Interviewer: The target is the TetR-like C-terminal domain-containing protein from Lactobacillaceae.

Target sequence: MYQRERDWSVGLDVLVTYIENNRYFCLNTFHSLNRDLLSRFLYRVAFSMVAGVVQDLKVDCPATFRDEIANFYGWALATQITQWLVTNLQESKEEFYQRMHRMLNGTVNHVLQNNH

Starting binder: GVLDILPGLSKKKQRRILKVIAKRRAKDAKQVDIQANKFARAFKRYRKHKRKGSPNRLIQKDIRELAQAIAGFFKAAAKQDRKVPQGAAAIVAE

The predicted pose of the binder on its target:
Amino acid sequence: MYQRERDWSVGLDVLVTYIENNRYFCLNTFHSLNRDLLSRFLYRVAFSMVAGVVQDLKVDCPATFRDEIANFYGWALATQITQWLVTNLQESKEEFYQRMHRMLNGTVNHVLQNNH
Amino acid sequence: GVLDILPGLSKKKQRRILKVIAKRRAKDAKQVDIQANKFARAFKRYRKHKRKGSPNRLIQKDIRELAQAIAGFFKAAAKQDRKVPQGAAAIVAE
Repeated sequence: MYQRERDWSVGLDVLVTYIENNRYFCLNTFHSLNRDLLSRFLYRVAFSMVAGVVQDLKVDCPATFRDEIANFYGWALATQITQWLVTNLQESKEEFYQRMHRMLNGTVNHVLQNNH
Repeated sequence: GVLDILPGLSKKKQRRILKVIAKRRAKDAKQVDIQANKFARAFKRYRKHKRKGSPNRLIQKDIRELAQAIAGFFKAAAKQDRKVPQGAAAIVAE
């Protein structure tokens, strides 16, 4: 159980590690890029991670409910990453990652258990 | 940015610059799809390899491909950051 929910955290770790390792490049791009397109990219990435976790936790989850969960958490993550960029990465990647983990750990499983 | 220079330009130059901006938005939107799909496919393979207990080299390859999709999006956007001001400056200079 814990291993399958941890899979989205690998994707988040890759993303935040890339941003921190390329701080000035990513911040410059963030400030020049259309904010909507960046948000769409981040959402698509986060959606894929959460949808995958839902499938691993409950293989028979209806596609409509899976997509509702992935949509909700996908925008939450995309918004949090955008806010981190707005602050010019004030938190370290470790602080940001731990804050997301604290907010998200076990929550998808809880939603599935309560609304199957 | 580029939109800030529009009020001082002829309407013909304004339309041409807005077309350059629209082209960038289309290219960026295409890169959203390309790179997000690359990420999704790599993440699906990562999950499959983790479930099957695959060798670490395959899992690390999947992780590198996740990073490549992230990098691909930012690199494509940065390329347009250089090109769009150059195109707008050329129109202004005419």

Designer: Every structure and binding effect here is computed, not measured.

Interviewer: The first trial is Y46F, in the binder's second helix, where the tyrosine lies against target D7 and V10. What happens without its hydroxyl?

Designer: The replacement is predicted to be tolerated, with no gain, so the parent stays. Phenylalanine keeps both contacts, and binder K50 forms a salt bridge with target D7. The ring seems sufficient here.

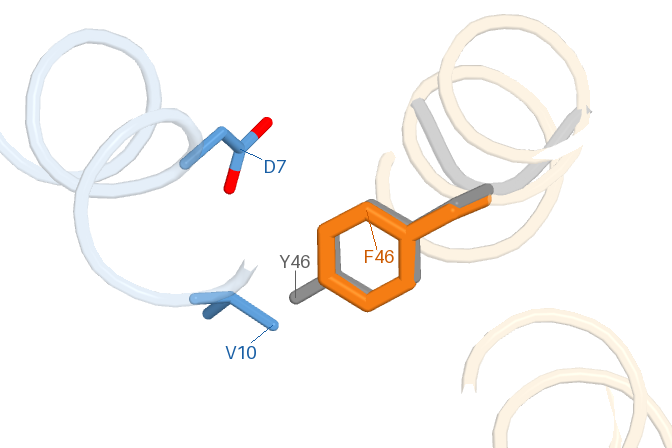
Y46F beside target D7 and V10, with the old side chain gray, the new one orange and target residues blue. Dashes in these pictures mark polar contacts in a single prediction; the text follows the consensus of the predictions, so the two can differ.

Interviewer: Next is F43W, in the same helix. The phenylalanine touches target D7, W8 and M49.

Designer: The modelled interaction is about unchanged, and F43 remains. Tryptophan meets target G11 and M49 and hydrogen bonds to the backbone of S48 and M49, but gives up D7 and W8. The gains may simply offset the losses.

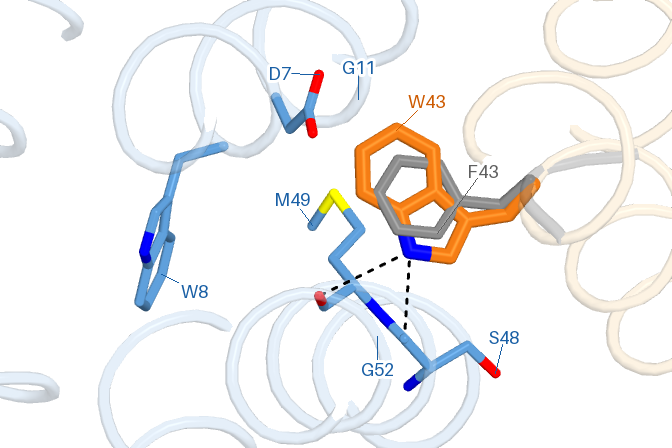
F43W with target D7, W8, G11, S48, M49 and G52.

Interviewer: What about D33Q? This aspartate in the second helix forms a salt bridge with target R44.

Designer: Predicted binding stays much the same, so the replacement is left out. The uncharged glutamine only grazes R44. The salt bridge apparently contributes little, as often happens when charges are also well served by water.

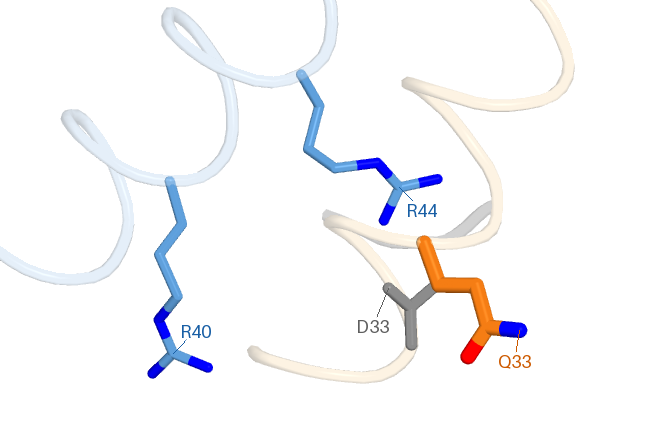
D33Q near target R40 and R44.

Interviewer: In the binder's third helix, F73 rests against target L33, L38 and F41. How does F73W fare?

Designer: It is predicted to be tolerated, but no more, and the parent stands. Tryptophan keeps target L38 and F41 and trades L33 for T29 and L37. Binder L3, I21 and R25 now reach target L33, while binder I70 loses target F41. A larger ring seems to redistribute the packing without improving it.

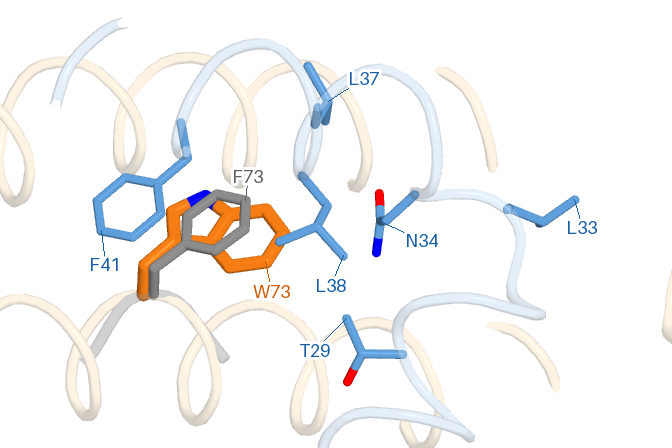
F73W among target T29, L33, N34, L37, L38 and F41.

Interviewer: And F73Y, replacing that same phenylalanine against target L33, L38 and F41?

Designer: This design is expected to be a stronger binder and becomes the parent. Tyrosine retains target L38 and F41 and adds a hydrogen bond to the L38 backbone. Binder L3 takes over the contact with target L33, and binder R25 gains a hydrogen bond to target N34 and a salt bridge with D36. The hydroxyl probably anchors the ring in a way the other aromatics do not, though the R25 contacts may share the credit.

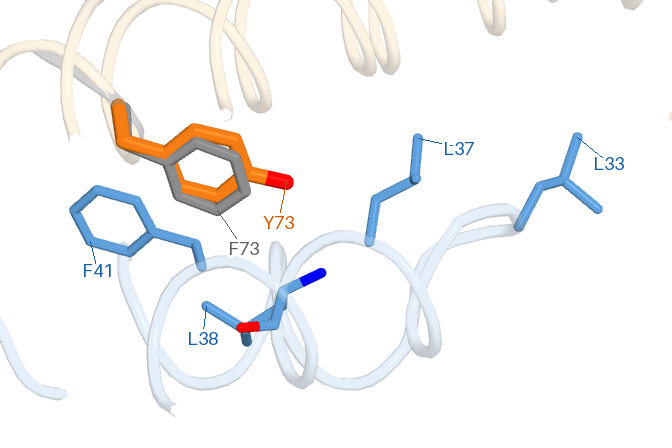
F73Y with target L33, L37, L38 and F41.

Interviewer: On that parent comes A71I. This alanine in the third helix touches target Y18.

Designer: The predicted effect is neutral, so alanine stays. Isoleucine also touches Y18 and finds no other partner. There appears to be room for a branched side chain, but little for it to do.

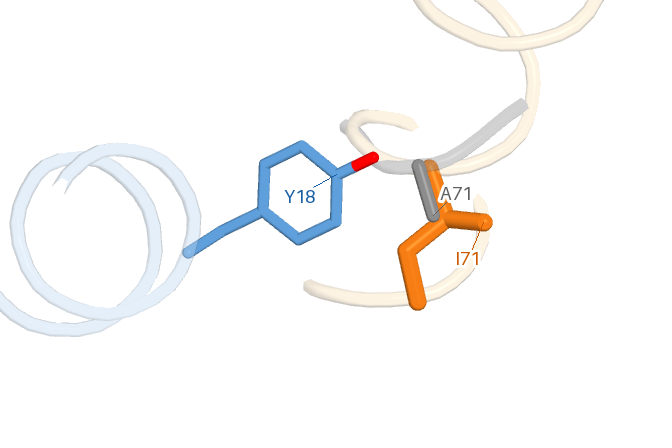
A71I next to target Y18.

Interviewer: Farther along that helix is D81E. In the present parent, the aspartate only brushes target N28, T29 and S32.

Designer: The modelled interaction gets stronger, and E81 joins Y73 in the parent. Glutamate settles against S32, in a target loop. Its charge is the same as aspartate's, so the likely benefit is the reach of the extra methylene, although this modest contact is only a partial explanation.

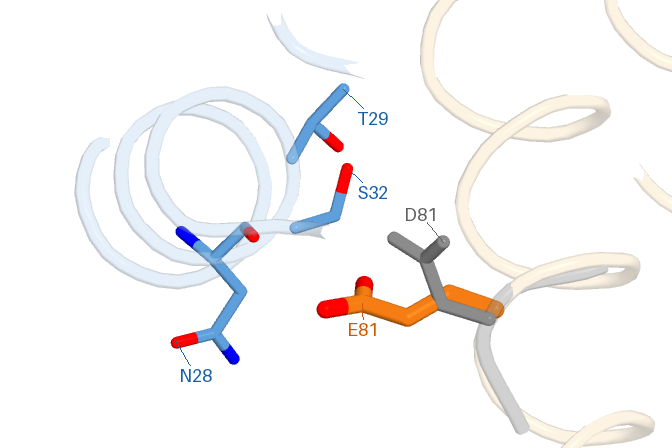
D81E with target N28, T29 and S32.

Interviewer: Now Y46F is tried on the updated parent, where the tyrosine still contacts target D7 and V10.

Designer: Again it is predicted to be tolerated without benefit, and Y46 is kept. The ring holds the same partners, and binder L66 touches target V14. The hydroxyl looks dispensable in both backgrounds.

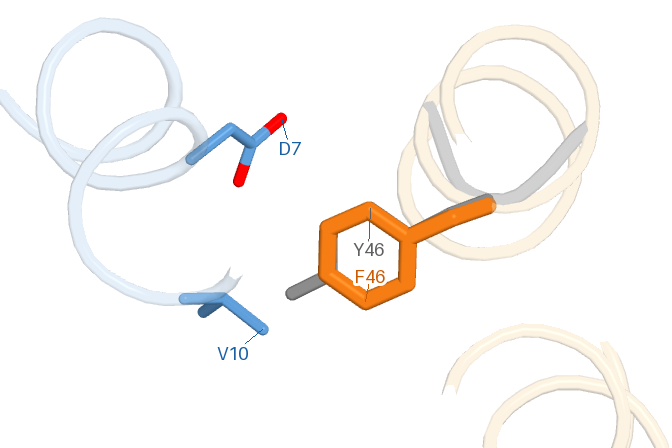
Y46F in the updated parent, beside target D7 and V10.

Interviewer: What does F74E do? This phenylalanine in the third helix nestles among target Y18, I19, C26, T29 and L38.

Designer: It is predicted to be damaging and is dropped. Glutamate touches target Y18, F25 and C26 and hydrogen bonds to T29, but loses I19 and L38. Binder R25 also lets go of target N34, which bonds to binder D28 instead. A hydrogen bond probably cannot repay the cost of removing a ring and placing a charge in this largely nonpolar pocket.

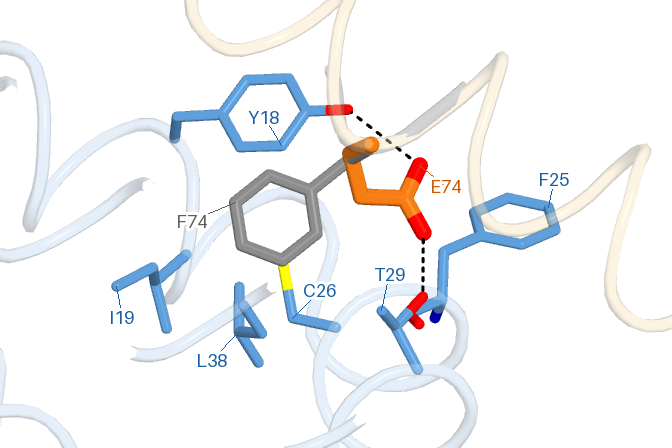
F74E among target Y18, I19, F25, C26, T29 and L38.

Interviewer: Back in the second helix, F43M swaps the ring that meets target D7, W8 and M49 for a flexible chain.

Designer: The design is expected to bind about as well as the parent, which is retained. Methionine contacts target V10 and M49. Binder F39 picks up target G11, while binder R47 loses its hydrogen bond to the target's G52 backbone. This site does not seem to need an aromatic.

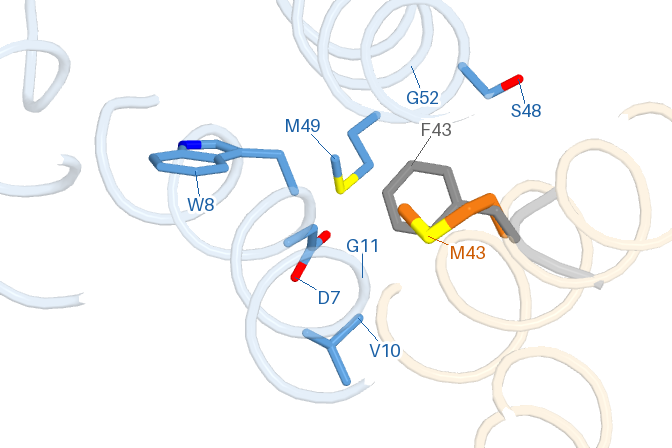
F43M with target D7, W8, V10, G11, S48, M49 and G52.

Interviewer: Then there is Y73F, with E81 in place. The tyrosine touches target L38 and F41 and hydrogen bonds to the L38 backbone.

Designer: The modelled interaction gets weaker, so Y73 stays. Phenylalanine regains target L33, but the backbone hydrogen bond disappears, as do the contact of binder L3 with target L33 and the bond from binder R25 to target N34. This mirrors the earlier trial and supports the idea that the hydroxyl matters, both directly and through how neighboring residues sit.

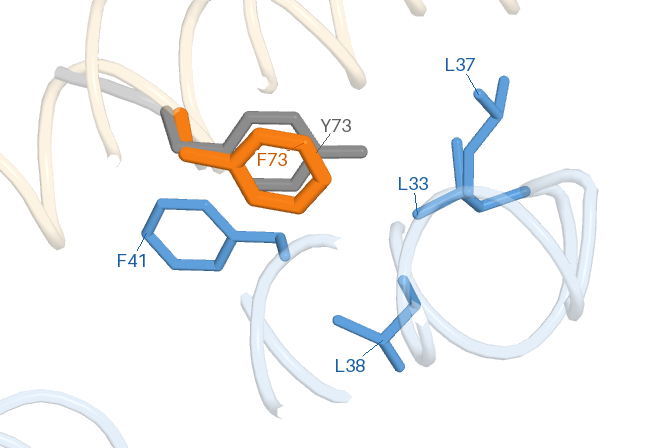
Y73F with target L33, L37, L38 and F41.

Interviewer: How does F43W behave in this parent, where the phenylalanine again lies against target D7, W8 and M49?

Designer: Predicted binding hardly moves, and the replacement is not adopted. Tryptophan keeps target W8 this time, along with M49, and again hydrogen bonds to the backbone of S48 and M49. Evidently a new backbone hydrogen bond does not guarantee an advantage.

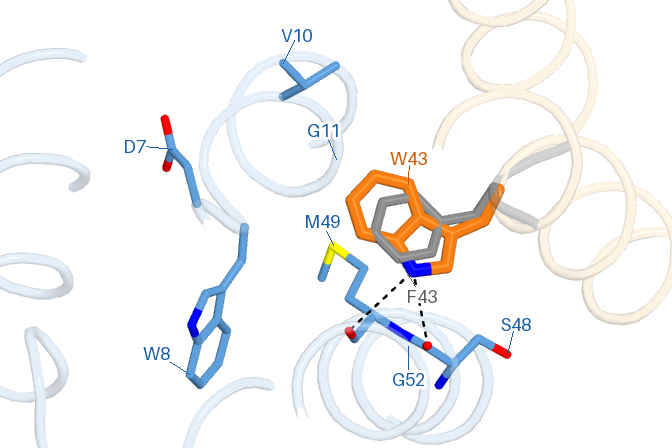
F43W in the updated parent, with target D7, W8, V10, G11, S48, M49 and G52.

Interviewer: Next comes A77Q, a turn along the third helix from Y73. The alanine makes only glancing contact with target T29.

Designer: The result is expected to be a weaker binder, so alanine is kept. Glutamine leans on T29, and binder E81 gains a hydrogen bond to target S32, while binder R25 loses its packing against target N34 and binder I70 shifts from target V14 to F41. The longer side chain may crowd this region, but the contacts give no clear cause.

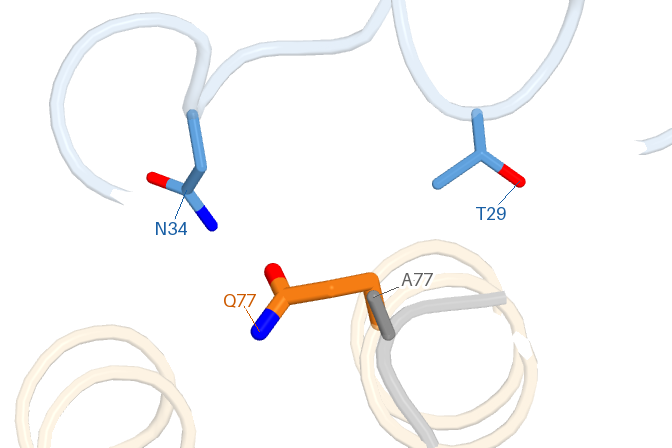
A77Q near target T29 and N34.

Interviewer: F43D puts a short acid in place of the ring against target D7, W8 and M49. What is the prediction?

Designer: It is predicted to be tolerated, leaving the parent as it is. Aspartate has only faint contact with target V10, S48 and M49. Binder Y46 loses target D7, and binder R47 loses its bond to the target's G52 backbone. Since tryptophan, methionine and aspartate all come out level, position 43 probably contributes less than its contacts suggest.

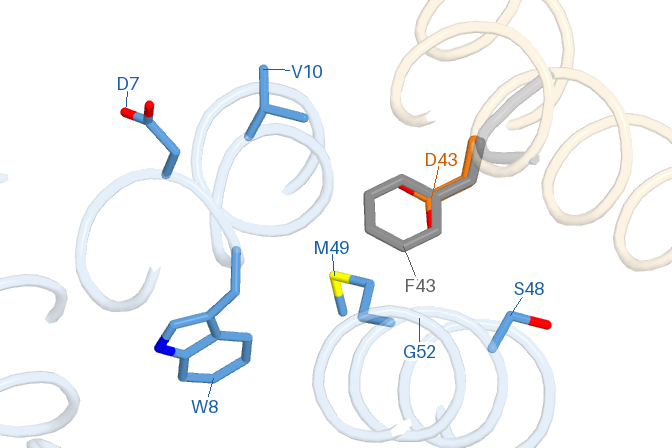
F43D with target D7, W8, V10, S48, M49 and G52.

Interviewer: What about A36D? This alanine in the second helix sits against target F41 and R44.

Designer: The modelled interaction gets much weaker, and the replacement is rejected. Aspartate touches R44 without forming a salt bridge and loses F41. Binder R25 also parts from target N34, and binder A29 from target L37. The likely trouble is a carboxylate forced into a snug spot beside an aromatic ring, shedding water with no charge pairing in return.

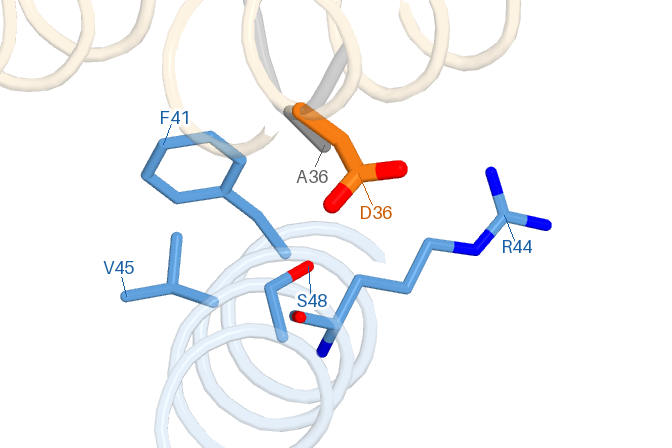
A36D with target F41, R44, V45 and S48.

Interviewer: And A36Y, with an uncharged ring replacing that alanine against target F41 and R44?

Designer: It is predicted to be damaging, though less so than aspartate, and A36 remains. Tyrosine keeps both partners and reaches target S48, but binder N37 loses its hydrogen bond to target R44. Together, these trials suggest that the helix approaches the target closely here, so bulk is costly and charge more so.

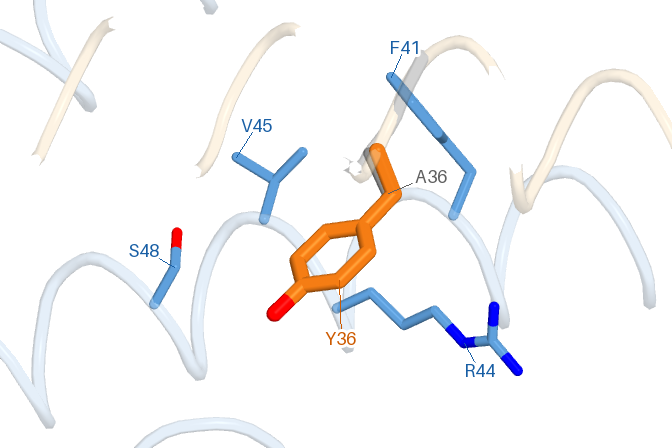
A36Y with target F41, R44, V45 and S48.

Interviewer: In the third helix, A78S adds a hydroxyl to an alanine that just skims target T29.

Designer: No real change in binding is predicted, and the parent is kept. Serine touches target F25 without making a hydrogen bond to the target. A small polar group seems to fit without adding much.

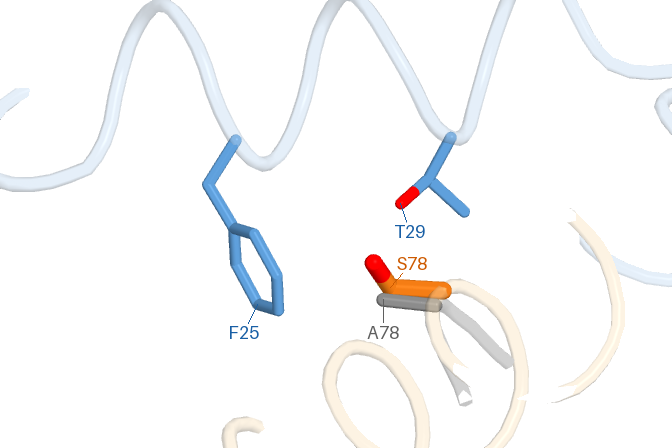
A78S near target F25 and T29.

Interviewer: Which design comes out best overall?

Designer: The one carrying F73Y+D81E. It is expected to be a stronger binder than the starting design, and its interface is modelled with confidence.

Final binder: GVLDILPGLSKKKQRRILKVIAKRRAKDAKQVDIQANKFARAFKRYRKHKRKGSPNRLIQKDIRELAQAIAGYFKAAAKQERKVPQGAAAIVAE

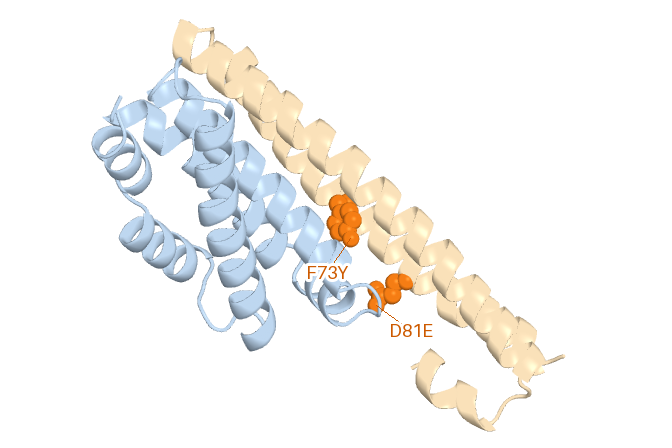
The final complex, with the target pale blue, the binder pale orange and the replaced side chains, Y73 and E81, as orange spheres.

Interviewer: What does this target want from a binder?

Designer: The predictions favor close nonpolar packing from the binder's second and third helices, with a few well-placed polar groups. Position 73 prefers tyrosine, which covers target L38 and F41 while bonding to the L38 backbone. Position 74 appears to need a hydrophobic side chain such as phenylalanine for the pocket around target Y18, I19 and L38. At position 81, glutamate is favored over aspartate for reaching target S32. Alanine does best of the residues tried at position 36, facing target F41 and R44, and does better than glutamine at 77.

Binder V32, F39 and I70 supply further nonpolar contacts, and binder R25, R47 and R51 pair with target D36 or D56, but none of these is replaced, so their importance is untested. Positions 33, 43, 46, 71 and 78 accept the replacements tried without a predicted gain. The predictions argue against an acid at 36 or 74, extra bulk at 36 or 77, and removing the hydroxyl at 73.